# Mutations in a minibinder against a bacterial hydrogenase maturation protease

Target, a bacterial hydrogenase maturation protease: MKILLVGFGNPYRRDDGLGIKLLDLIEHNVEKIKVQELTFDMAEIFKDYDMVIFIDASLEGNEIVFRRVKEEITFSPLTHHTPCEELLSWTRVLYGKTPEFYLLSIRGYDFDFGEELSEKAKENLKKAEEFLKSFLENHI

Starting minibinder: GEKEKRIEKYINDILLLLDVIGKLIKEIKESDDKGLNKERIDAIEEAIEIAKENIEGIIDEIEN

All structures and binding outcomes were computed, and none was measured.

## V20Q

Binder Val20, in helix 1, lay against target Phe40, Leu78 and Trp90. V20Q was predicted to weaken binding and was not kept. The variant could not be placed reliably on the target, perhaps because an amide suited this hydrophobic patch poorly in the starting context.

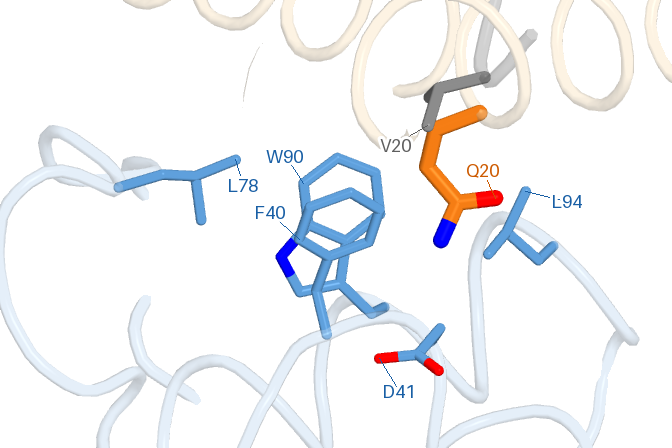
V20Q (old side chain gray, new orange) with target Phe40, Leu78 and Trp90 (blue). Only one of the repeated predictions is pictured each time, with dashes for its possible hydrogen bonds; the text goes by what most predictions agree on, which may be fewer bonds.

## D13N and R40M

Binder Asp13 hydrogen-bonded to target Thr79, and binder Arg40, in helix 2, to the backbone of target Val93. The pair D13N and R40M was computed to be unfavorable and was dropped. No dependable binding mode emerged. Methionine cannot donate arginine's hydrogen bond, but either mutation could have been responsible.

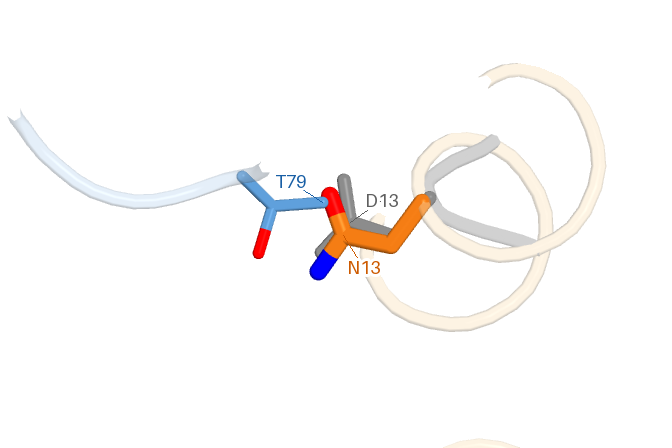
D13N, overlaid on the baseline pose, with target Thr79.

## K23Y

Binder Lys23 only grazed target Glu44 and Leu94. With K23Y the modelled interface deteriorated, so the starting design remained the baseline. The variant's placement was uncertain, leaving no contacts to explain the result.

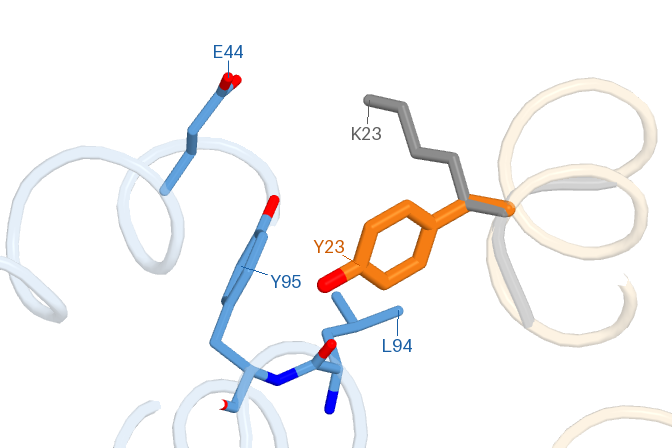
K23Y, overlaid on the baseline pose, with target Glu44, Leu94 and Tyr95.

## V20Q and E27A

V20Q, at the site facing target Phe40, Leu78 and Trp90, was combined with E27A, which replaced a glutamate that scarcely reached target Leu94. The pair was predicted to boost binding greatly and became the baseline.

Binder Gln20 contacted target Phe40, Pro77 and Trp90, and binder Ala27 settled against target Leu94. Binder Asp19 and Lys23 gained contact with target Phe40, while target Trp90 exchanged binder Ala43 for Leu24. Since V20Q alone had been unfavorable, removing the charged glutamate may have let helix 1 seat in a way that accommodated glutamine. E27A was not tested alone.

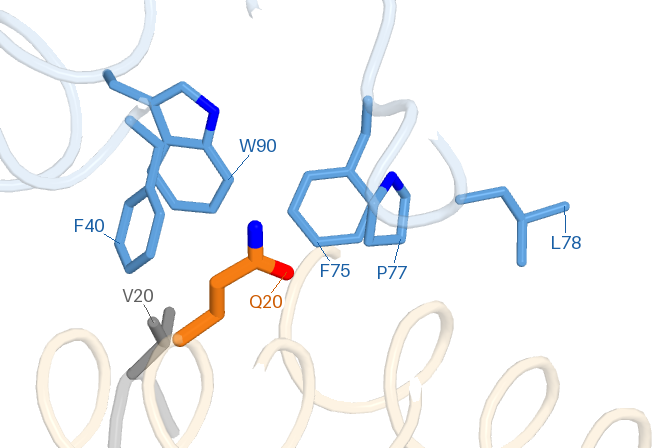
V20Q with target Phe40, Pro77 and Trp90.

## L17I and L36F

Binder Leu17 touched target Pro77, and binder Leu36 touched target Val93. Together, L17I and L36F were computed to be strongly unfavorable and were discarded. The binder shifted, bringing its Ile17 to target Phe40 and its Phe36 to target Arg92, Val93 and Gly96. Binder Lys23 formed a salt bridge with target Glu44 but, like binder Asp19, left target Phe40, and binder Arg40 lost its hydrogen bond to the backbone of target Leu94. These losses probably outweighed the gains.

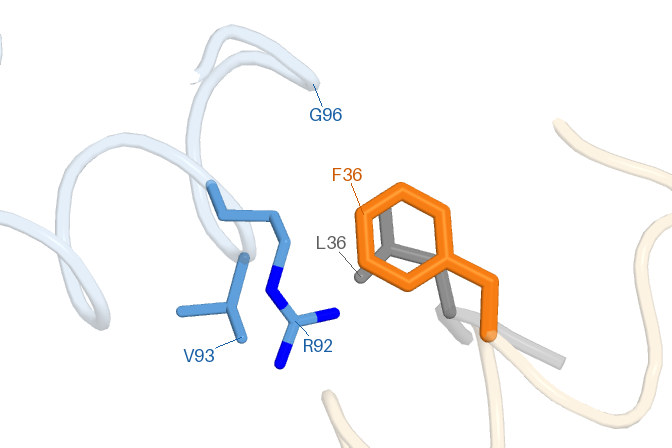
L36F with target Arg92, Val93 and Gly96.

## A27I

Binder Ala27 rested on target Leu94. A27I was predicted to diminish binding sharply, and alanine stayed. Isoleucine kept that contact, but binder Asp19 and Lys23 lost target Phe40, and binder Gln20 lost target Trp90. The bulkier, branched side chain may have propped helix 1 away from the surface.

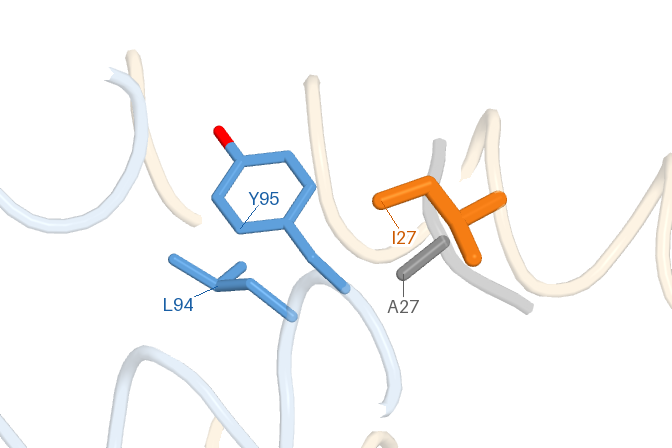
A27I with target Leu94 and Tyr95.

## E39W

Binder Glu39 formed a salt bridge with target Arg92. The modelled interface deteriorated severely with E39W, which was not retained. No reliable complex was obtained, plausibly because a large neutral ring could not replace the charge pair.

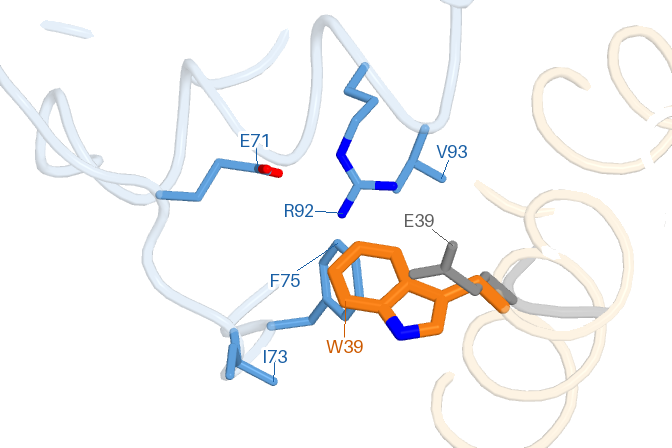
E39W with target Phe75, Arg92 and Val93.

## Q20V and L36K

Q20V restored valine where binder Gln20 met target Phe40, Pro77 and Trp90, and L36K replaced the leucine on target Val93. The combination was predicted to be very harmful, and the baseline stood. Its binding mode was unresolved. A charge beside the target valine, the loss of glutamine's reach, or both may have contributed.

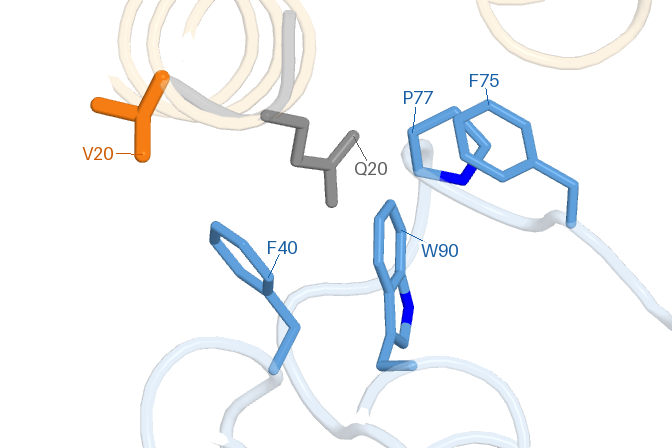
Q20V, overlaid on the baseline pose, with target Phe40, Pro77 and Trp90.

## E39Y and N54W

Binder Glu39 paired with target Arg92, whereas binder Asn54 had no consistent partner on the target. E39Y with N54W was computed to be highly unfavorable and was set aside. The variant had no well-defined position. As with E39W, loss of the salt bridge was a likely cause, although an effect of N54W could not be excluded.

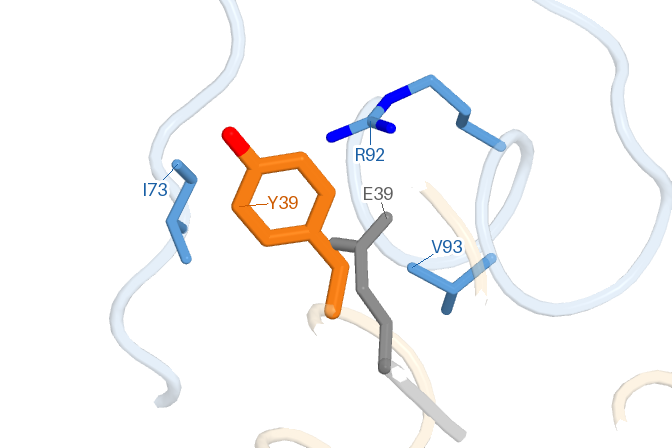
E39Y with target Ile73, Arg92 and Val93.

## Q20W

Binder Gln20 sat among target Phe40, Pro77 and Trp90. Q20W was predicted to weaken binding, so glutamine remained. Tryptophan kept these partners and added target Phe75, but binder Asp19 and Lys23 lost target Phe40. The large ring seemed to gain contact at its neighbors' expense.

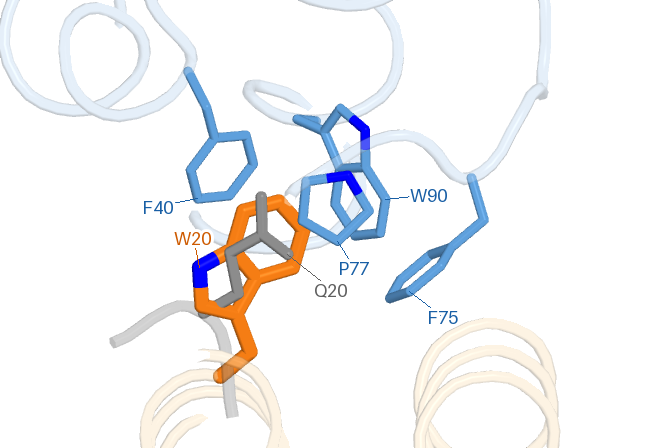
Q20W with target Phe40, Phe75, Pro77 and Trp90.

## D19I and R40P

Binder Asp19 touched target Phe40, and binder Arg40 hydrogen-bonded to the backbone of target Val93 and Leu94. D19I with R40P was predicted to diminish binding greatly and was rejected. No trustworthy pose resulted. Proline cannot make those bonds and may have distorted helix 2, though its effect was not separated from that of D19I.

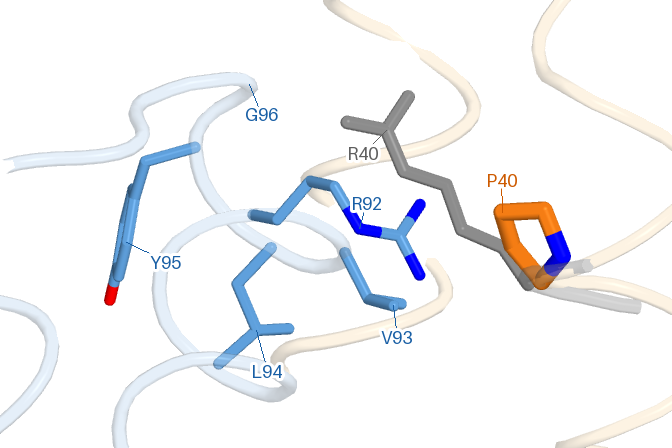
R40P, overlaid on the baseline pose, with target Val93 and Leu94.

## Q20W and R40E

Q20W replaced the glutamine facing target Phe40, Pro77 and Trp90, and R40E the arginine bonded to the target backbone. The modelled interface deteriorated markedly, and neither mutation was kept. The binder's placement was unreliable. Because Q20W alone had cost less, R40E probably added to the damage, as a carboxylate is a poor partner for backbone carbonyls.

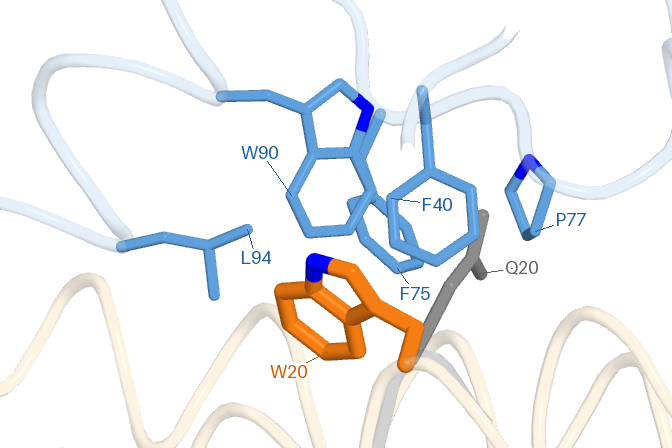
Q20W, overlaid on the baseline pose, with target Phe40, Pro77 and Trp90.

## D19M and K23H

Binder Asp19 and Lys23, a helical turn apart, both leaned on target Phe40. D19M with K23H was computed to be favorable, and both entered the baseline. The new side chains kept that contact, while binder His23 also reached target Leu94 and binder Ala47 met target Pro77. Less charged side chains likely suited this hydrophobic surface better, but neither mutation could be credited individually.

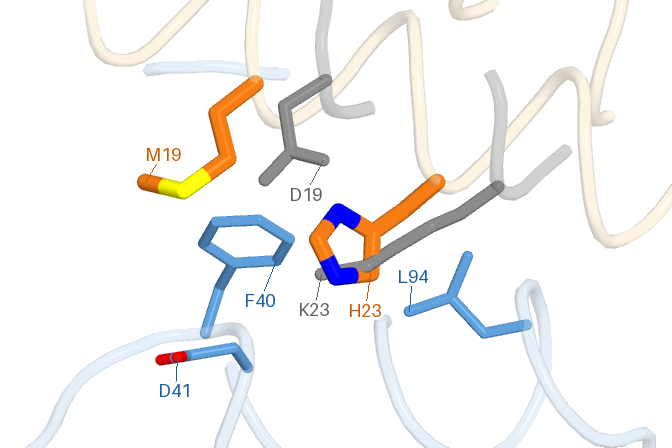
D19M and K23H with target Phe40, Asp41 and Leu94.

## L16Y and Q20M

Binder Leu16 contacted target Phe40 and Leu78, and binder Gln20 contacted target Phe40, Pro77 and Trp90. L16Y with Q20M was predicted to be harmful and was not carried forward. Binder Tyr16 hydrogen-bonded to the backbone of target Phe40 and touched target His80, and binder Met20 kept glutamine's partners. However, binder His23 lost target Leu94 and binder Ala47 lost target Pro77, suggesting that the new side chains disturbed the fit elsewhere.

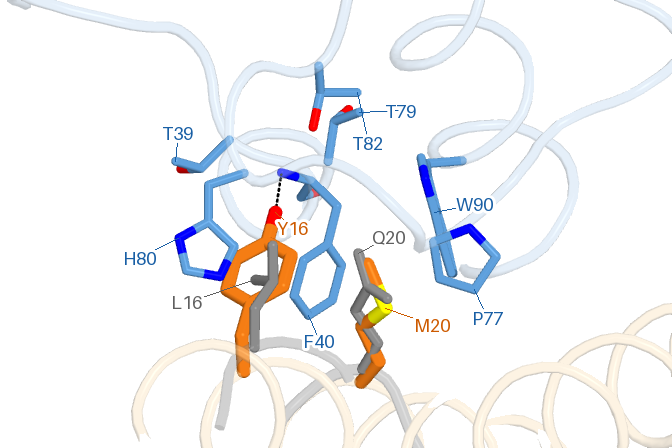
L16Y and Q20M with target Phe40, Pro77, His80 and Trp90.

## H23Y

Binder His23 spanned target Phe40 and Leu94. H23Y was predicted to strengthen binding and joined the baseline. Tyrosine preserved those contacts, and both it and binder Met19 reached target Asp41. The longer ring probably covered the patch more fully. Since K23Y had been unfavorable in the starting design, this benefit appeared to depend on the intervening mutations.

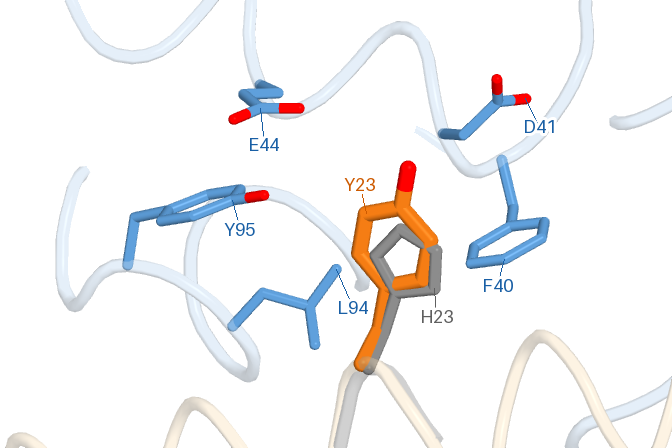
H23Y with target Phe40, Asp41 and Leu94.

## D13A and Y23E

Binder Asp13 now touched target Leu78 and hydrogen-bonded to target His80, while binder Tyr23 covered target Phe40, Asp41 and Leu94. D13A with Y23E was computed to be very unfavorable and was dropped. Binder Ala13 lacked the hydrogen bond and only brushed target Leu78. Binder Glu23 and Met19 made no contact with target Asp41, and binder Gln20 lost target Pro77. The missing bond and repulsion between acidic side chains may both have mattered.

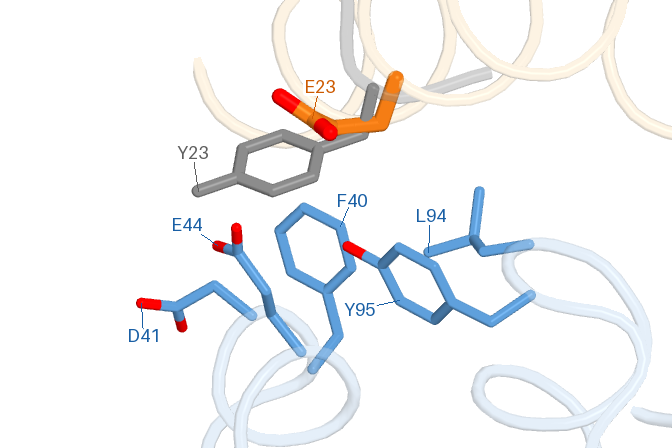
Y23E with target Phe40, Asp41, Glu44 and Leu94.

## Y23L

Y23L replaced the binder tyrosine lying across target Phe40, Asp41 and Leu94. The modelled interface deteriorated, and tyrosine was retained. Leucine still met target Phe40 and Leu94, but neither it nor binder Met19 touched target Asp41, suggesting that reach mattered as well as hydrophobicity.

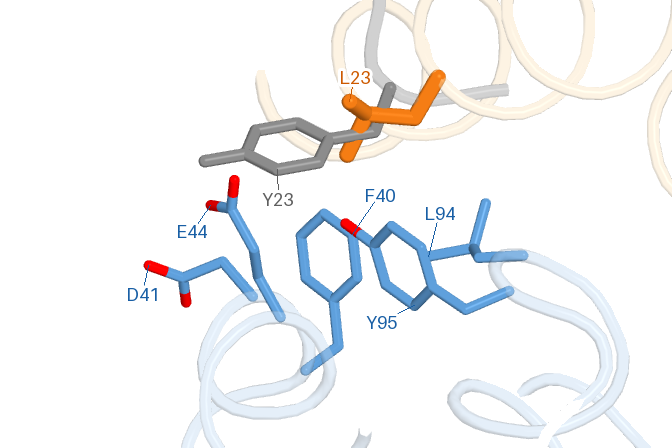
Y23L with target Phe40, Asp41 and Leu94.

## D19M, V20Q, K23Y and E27A combined

The best design carried these four helix 1 mutations and was predicted to bind far better than the start, with a confidently modelled interface.

Final minibinder: GEKEKRIEKYINDILLLLMQIGYLIKAIKESDDKGLNKERIDAIEEAIEIAKENIEGIIDEIEN

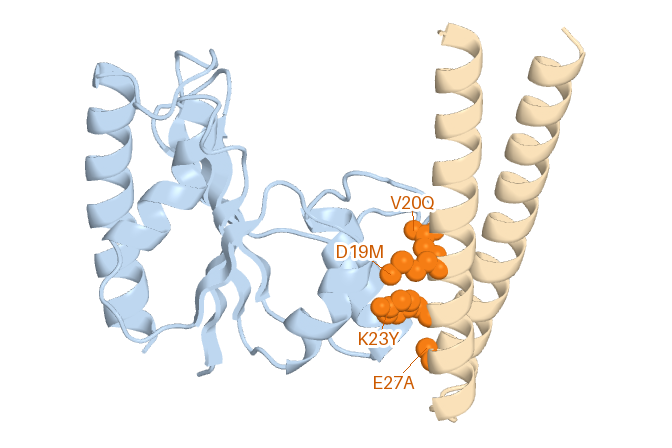
The final complex, with the target pale blue, the binder pale orange and side chains that differ from the start as orange spheres.

The predictions favored a binder whose first helix covered target Phe40, Trp90 and Leu94 with uncharged side chains: leucine at 16 and 24, methionine at 19, glutamine at 20, tyrosine at 23 and a small alanine at 27. Context mattered, as binder Gln20 and Tyr23 were each unfavorable when introduced alone into the starting design. Binder Leu17, Glu46, Ala47 and Ile50 lined the target loop around Pro77.

Around this core, the predictions favored keeping the binder's polar anchors: Asp13 for target His80, Glu39 for target Arg92, and Arg40 for the backbone of target Val93 and Leu94. Of these, only position 39 was tested alone. They disfavored extra bulk at binder positions 20 and 27, an aromatic ring at 39, and leucine in place of tyrosine at 23. Paired mutations also argued, less directly, against an acid at 23 and against replacing binder Leu36 or Arg40.